# Holding a Charged Helix: A Binder at the Surface of YcgZ

One of the most distinctive features of this site is an acidic side chain: an aspartate on a helix of YcgZ, gripped by two arginines from the starting binder. YcgZ, here from Atlantibacter, is a connector protein of two-component signaling. The structures and the binding outcomes below all come from a structure prediction model; none was measured in an assay.

Target, YcgZ: MKNSSESRFASDISLSQSELPSSEHIIGEIVMELLRTGKTISKYAICLSIVSRIDAATNPQMEAHLYQVLGLIFRADSYSTP
Starting binder, a 72-residue minibinder: SSESDFEEEVERELIALMIRIASRYEDRVSEKNLGRYRRAFSRFLRMVRRGEPIDAIFEVFLDLLEIAFHSN

This is the structural model for those sequences.
């Protein structure tokens, strides 16, 4: 049916064209930028970059995605035994 | 050294950004959650003023974002 096909095609196109980069890709981009600019790689340098991207974000889906990535980075070593 | 200065600057800038973002995000919090958000924001600011460890400050910041992103 036309409406079903258009809905499915629109959904497929939207997913393909607006698919968010993985958290690994985002973190890798940030790490490479820090290396390229001669800066120390640290948890809070990475967090600062992510928070800066959240502050500048105009895409609500990307903004929320960056929030999730931020949580992953901050809590990455929280399971270490004291 | 420039690396030591960079890390101090990172923490200072991160705190400044956290304050700006948390202040701006109040507008997206639903009315039913606004009181909880404001109380958490007041605690966040108090921790910043007291010079609490950055880990503790950042934890409360993440709590603020959680309220803001899940208030709908």
């Amino acid at each position: 049916m036309k409406n079903s096909s258009e809905s499915r095609f629109a959904s497929d196109i939207s997913l393909s064209q607006s698919e968010l980069p993985s958290s690994e890709h985002i973190i890798g981009e940030i790490v490479m930028e820090l290396l390229r600019t001669g800066k120390t790689i640290s948890k809070y340098a990475i967090c600062l970059s992510i928070v800066s991207r959240i502050d500048a974000a105009t895409n609500p889906q990307m903004e929320a995605h960056l929030y999730q990535v931020l949580g992953l980075i901050f809590r990455a070593d929280s399971y270490s035994t004291p | 050294s420039s690396e030591s200065d960079f890390e101090e600057e990172v923490e200072r800038e991160l705190i400044a950004l956290m304050i700006r973002i948390a202040s701006r995000y109040e507008d997206r919090v639903s009315e039913k959650n606004l009181g909880r958000y404001r109380r958490a924001f007041s605690r966040f600011l108090r921790m910043v003023r007291r010079g609490e460890p950055i880990d503790a400050i950042f934890e409360v910041f993440l709590d603020l974002l959680e309220i803001a992103f899940h208030s709908n």

The aspartate is the target's D55, held by binder R20 and R24. Around it lie the target's Y44, C47, L48 and V51 on one side and E63, Y67, L70 and F74 on another. The binder meets them with helices 1 and 3. Each mutant below was built on the parent, the best design so far. A mutant predicted to bind better became the new parent; otherwise its mutations were dropped.

## The start of helix 1

The first mutant carried F6→L and E13→S, both on helix 1, and was predicted to attach to the target less firmly than the parent. F6 had rested on the target's K39, T40 and A45, whereas L6 kept no steady contact. S13 still touched L48, and binder D55 gained a salt bridge with the target's K43. Leucine's smaller, non-aromatic side chain probably could not replace the phenylalanine ring.

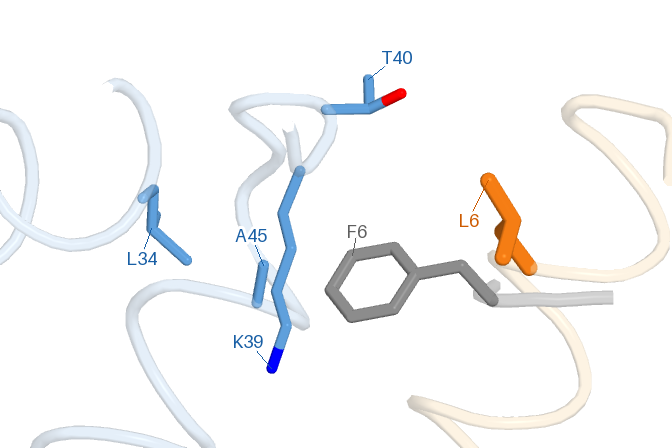
F6→L, with the old side chain in gray, the new one in orange, and target residues L34, K39, T40 and A45 in blue. Each close-up shows one of several predicted models, with close polar atoms joined by dashes; only those that persist from model to model count as bonds in the text.

Against the target, the V10→W, E59→V mutant was predicted to perform far worse than the parent. V10 had lain against the target's Y44 and L48; W10 kept L48, lost Y44, and reached K39 and A45. V59, on helix 3, still met F74, as E59 had. F6 lost all its contacts, perhaps because the much larger tryptophan took over its space.

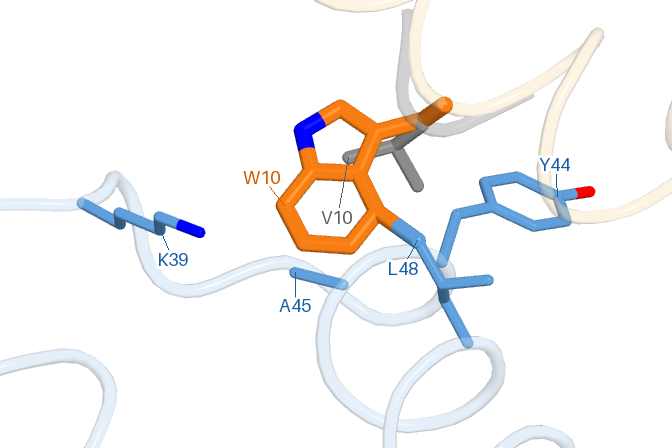
V10→W, shown with target residues K39, Y44, A45 and L48.

## The nonpolar face of helices 1 and 3

L14→I, L17→A, F58→H and L65→Q were evaluated together for their effect on binding, and the predicted call was strongly unfavorable. In the parent, L14 and L17 covered the target from Y44 to D55, F58 touched Y44, C47, L70 and F74, and L65 met Y67. The mutant had no dependable predicted placement, so its contacts cannot be read. Swapping nonpolar side chains for smaller or more polar ones plausibly weakened this face.

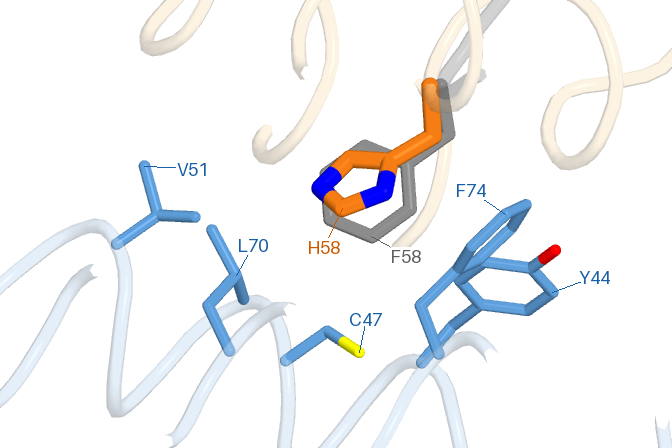
F58→H, with the variant laid onto the earlier design's pose, near target residues Y44, C47, V51, L70 and F74.

Carrying E3→H and L65→W, the binder was predicted to attach less firmly. E3 had only grazed the target's T40, and H3 had no steady contact. W65 kept Y67 and added A64, but neighbors shifted: F69 lost E63 and Y67, I21 lost V51, and Y25 picked up Y67. The larger tryptophan may have crowded F69.

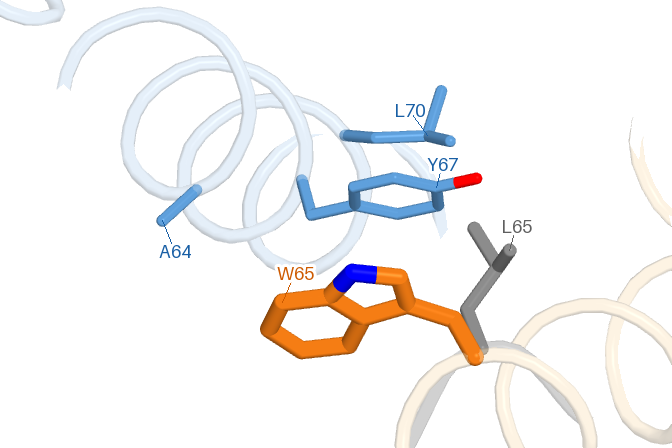
L65→W, shown with target residues A64, Y67 and L70.

Against the target, the mutant with V10→Y, Y25→F, E59→Q and L62→Y was predicted to perform worse than the parent. Y10 kept L48 but lost Y44. Q59 still touched F74, while Y62 kept L70, exchanged F74 for Y67 and G71. F25 stayed against E63 without the hydrogen bond Y25 had made, and F6 and L14 each lost contacts. Phenylalanine has no hydroxyl to restore that bond, a likely part of the cost, though four mutations came together.

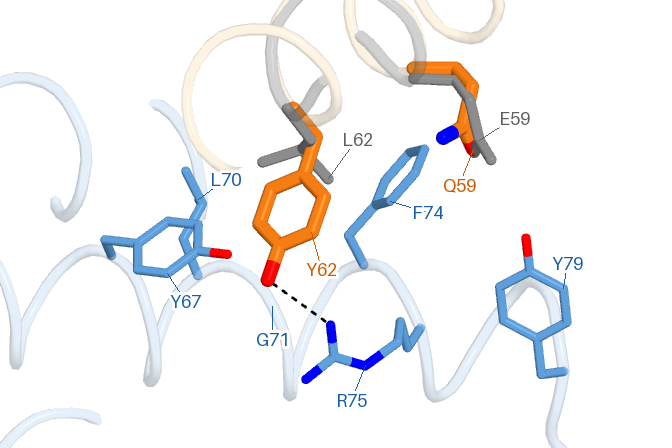
L62→Y and E59→Q, shown with target residues Y67, L70, G71, F74, R75 and Y79.

L14→Y and D55→N, the latter on the binder's helix 3, were evaluated together, and the predicted call was strongly unfavorable. L14 had spanned the target's Y44, C47, L48 and V51; Y14 lost C47 and V51 and gained A45. Binder D55 had hydrogen-bonded to the target's Y44, which N55 only grazed. Tyrosine's bulk may have suited the space poorly, but the two mutations cannot be separated.

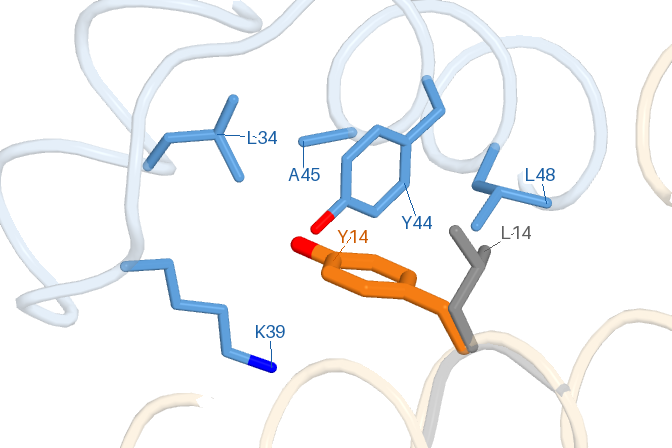
L14→Y, with the old binder laid onto the new pose, near target residues L34, K39, Y44, A45 and L48.

## From the target's D55 to its Y67

Carrying L17→A, Y25→L, E66→G and F69→R, the binder was predicted to attach much less firmly. A17 kept V51 but lost the target's S52 and D55. L25 exchanged its hydrogen bond with E63 for contact with Y67, and G66 lost even E66's slight touch on Y67. F69 had covered E63, A64 and Y67; R69 merely brushed Q68. A charged arginine is probably a poor stand-in for a nonpolar ring there.

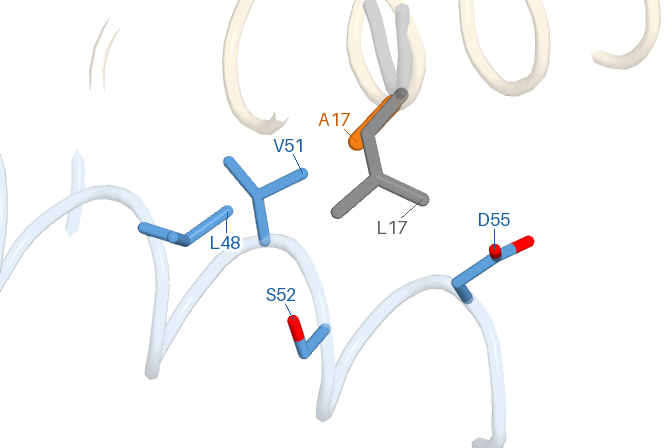
L17→A, shown with target residues L48, V51, S52 and D55.

Against the target, the L14→M, R24→Q mutant was predicted to perform far worse than the parent. M14 kept Y44, C47 and L48 but lost V51. R24 had held the target's D55 through a salt bridge and a hydrogen bond to its backbone, whereas Q24 scarcely touched it. F6 also lost its contacts. Glutamine carries no charge to pair with the aspartate, which may explain part of the drop.

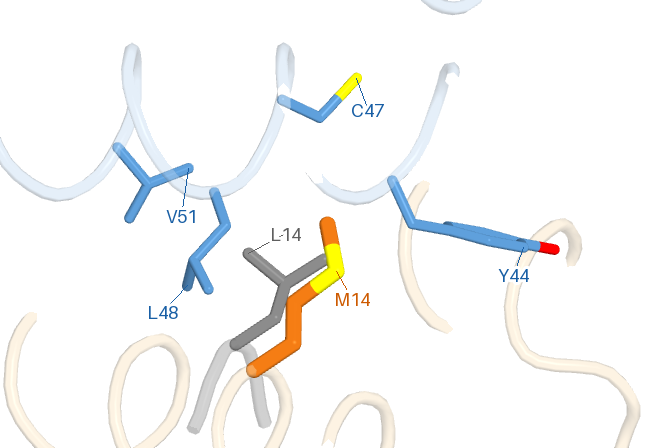
L14→M, shown with target residues Y44, C47, L48 and V51.

F6→H, F58→Y, E66→R and F69→L were evaluated together, and the predicted call was unfavorable. Y58 gained a hydrogen bond to the backbone of the target's L70 but lost Y44. R66 grazed Y67 much as E66 had, and L69 kept E63 and Y67 but not A64. H6 retained only a faint touch on T40. The smaller, more polar histidine may have given up too much of the phenylalanine's contact, but the cause is not isolated.

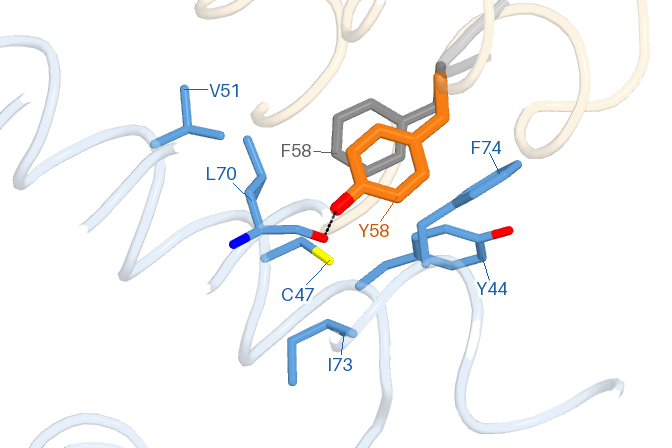
F58→Y, shown with target residues Y44, C47, V51, L70, I73 and F74.

## T40 and the pocket around F74

Carrying F6→E and F58→L, the binder was predicted to attach more firmly, and this mutant became the parent. E6 gave up K39 and A45 but formed hydrogen bonds to T40, both to its side chain and to its backbone. L58 kept Y44 and F74 and lost C47 and L70, while F61 reached L70 and L62 added Y67 and G71. Glutamate's ability to hydrogen-bond, which phenylalanine lacks, may have helped, though the two mutations were not tested apart.

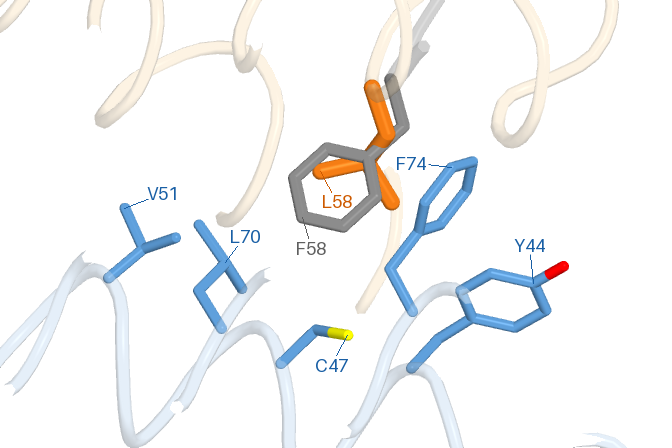
F58→L, shown with target residues Y44, C47, V51, L70 and F74.

Against the target, the mutant with E6→S, E13→Y, E59→K and F69→Q was predicted to perform far worse than this new parent. S6 lost T40 altogether. Y13 still met L48 and K59 still met F74, while Q69 kept A64 and Y67 but lost E63. Serine is probably too short to replace glutamate at T40, though other changes may share the blame.

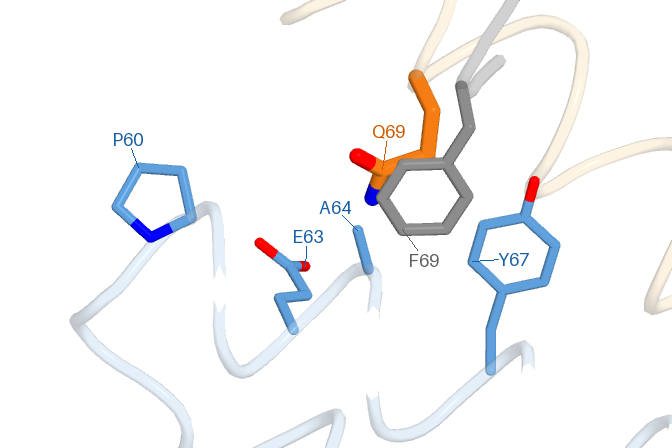
F69→Q, shown with target residues P60, E63, A64 and Y67.

## The charged grip on D55 and E63

E6→F, R20→Q, R24→K and F69→A were evaluated together, and the predicted call was strongly unfavorable. F6 returned to K39 and T40 without E6's hydrogen bonds. K24 preserved both of R24's contacts with the target's D55, but Q20 offered a hydrogen bond in place of R20's salt bridge. A69 kept only Y67. The loss of a positive charge at position 20 is one plausible reason among several.

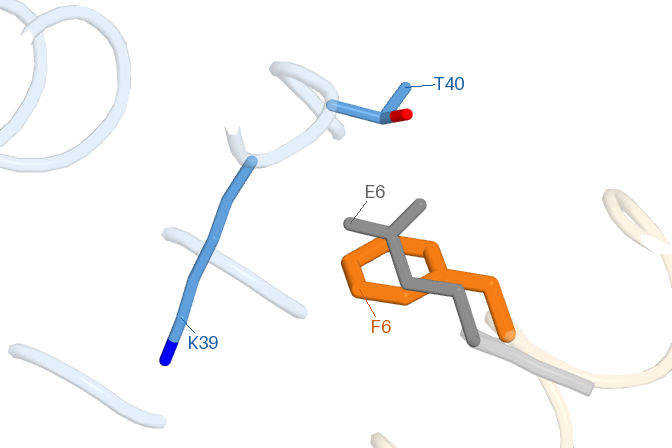
E6→F, shown with target residues K39 and T40.

Carrying I21→T, Y25→K, E66→A and F69→L, the binder was predicted to attach more firmly, and it became the parent. T21 lost V51 and I54 but hydrogen-bonded to the target's D55. K25 formed a salt bridge with E63 and a hydrogen bond to the backbone of I54. A66 settled against Y67, and L69 kept all of F69's contacts. Lysine's charge, opposite to that of E63, offers a likely partial explanation, but the four mutations were not separated.

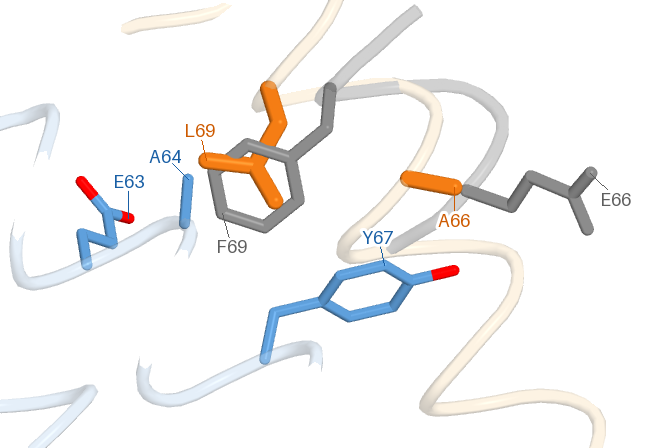
F69→L and E66→A, shown with target residues E63, A64 and Y67.

Against the target, the R20→K, S42→A mutant was predicted to perform on par with the parent, which was retained. K20 kept the salt bridge with the target's D55, and position 42, on helix 2, had no steady target contact before or after. Preserving the positive charge at position 20 probably preserved what mattered there.

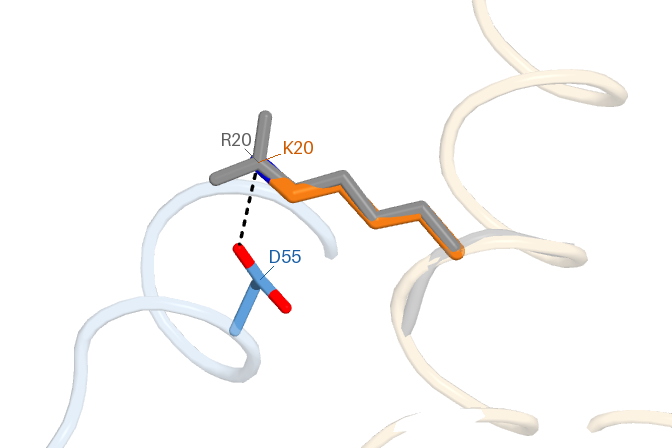
R20→K, shown with target residue D55.

E6→R, E11→D, R24→E and L62→D were evaluated together, and the predicted call was strongly unfavorable. The parent's E6 bonded to T40, E11 lay against Y44, R24 paired with the target's D55, and L62 touched Y67, L70, G71 and F74. No trustworthy placement emerged for the mutant. Glutamate at position 24 would set negative charge against negative charge, a plausible contributor.

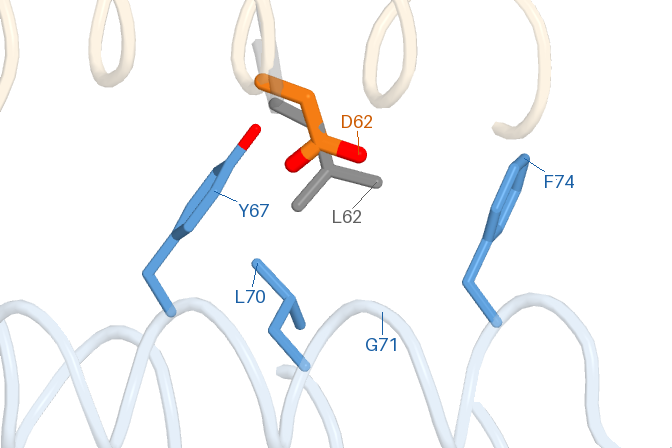
L62→D, shown with target residues Y67, L70, G71 and F74.

Carrying E6→K, K25→F, L62→I and L69→D, the binder was predicted to attach much less firmly. K6 only skimmed T40, F25 kept I54 and E63 without the polar bonds, and I62 retained L70 alone. D69 hydrogen-bonded to Y67 but lost E63 and A64. An acidic side chain near the target's E63 was probably unwelcome, although any of the four could have contributed.

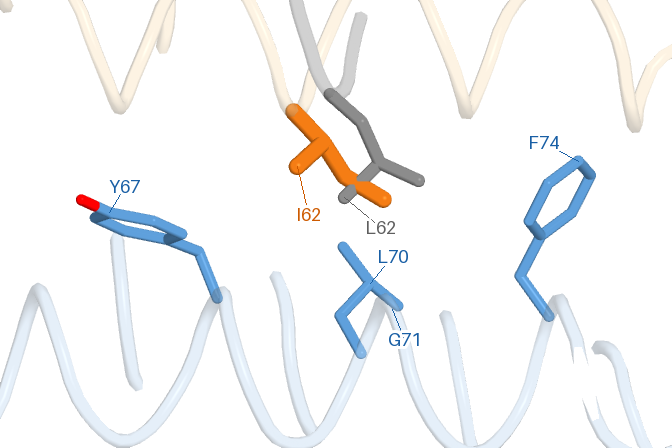
L62→I, shown with target residues Y67, L70, G71 and F74.

Against the target, the mutant with E11→D, E13→G, R20→V and L62→D was predicted to perform far worse than the parent. The parent's E11 met Y44, E13 met L48, R20 paired with the target's D55, and L62 covered the patch from Y67 to F74. Again no reliable placement was predicted. A charged aspartate among largely nonpolar neighbors is a likely problem at position 62, but its share cannot be isolated.

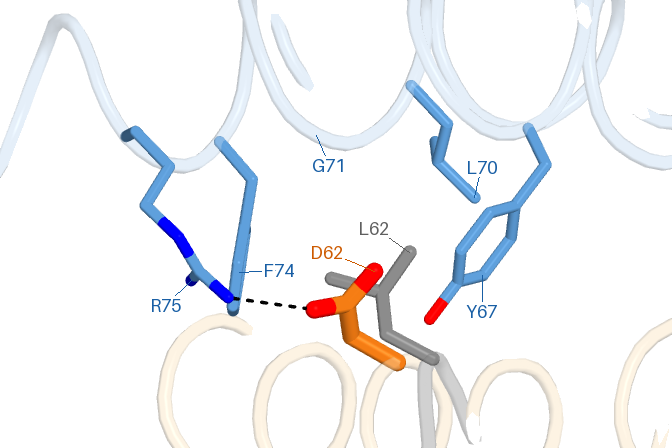
L62→D, shown with target residues Y67, L70, G71, F74 and R75.

## The assembled interface

The best predicted design was the parent carrying F6→E, F58→L, I21→T, Y25→K, E66→A and F69→L, and it was predicted to bind better than the start.

Final binder: SSESDEEEEVERELIALMIRTASRKEDRVSEKNLGRYRRAFSRFLRMVRRGEPIDAILEVFLDLLAIALHSN

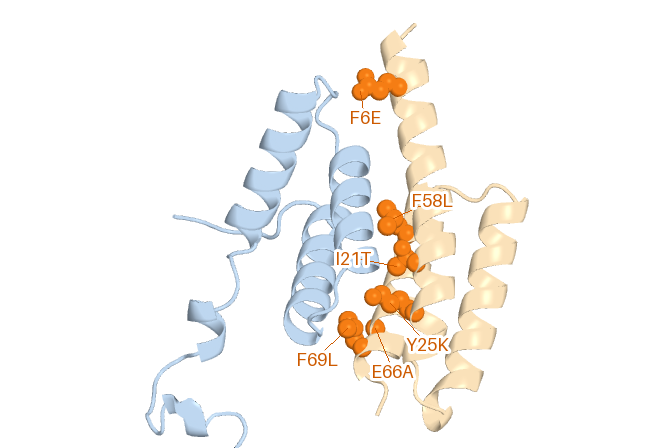
The whole final complex, with the target in pale blue, the binder in pale orange, and the side chains that differ from the start as orange spheres.

## What this target wants from a binder

The predictions favor positive charge facing the target's acids. Position 20 can apparently be arginine or lysine, both pairing with D55. Arginine at 24 was never bettered, and K25 suits E63. The predictions also favor glutamate at position 6, where it bonds to T40; serine, lysine and arginine there all appeared in much weaker mutants.

Between these polar contacts, the interface calls for nonpolar side chains. Leucine at 14 and 17 covers the stretch from Y44 to D55, and leucine at 62 covers Y67, L70, G71 and F74; every replacement tried at these positions came in a weaker mutant. Leucine served well at 58 and 69 in the best design, although L69 also appeared in a weaker one, so its value may depend on its company.

The pattern to avoid is acidic or neutral side chains opposite D55, and charged ones at 62 or 69. Oversized aromatics at 10, 14, 62 and 65 also fared poorly. Because nearly all these mutations were tested in groups, each is best read as a predicted tendency, not a proven rule.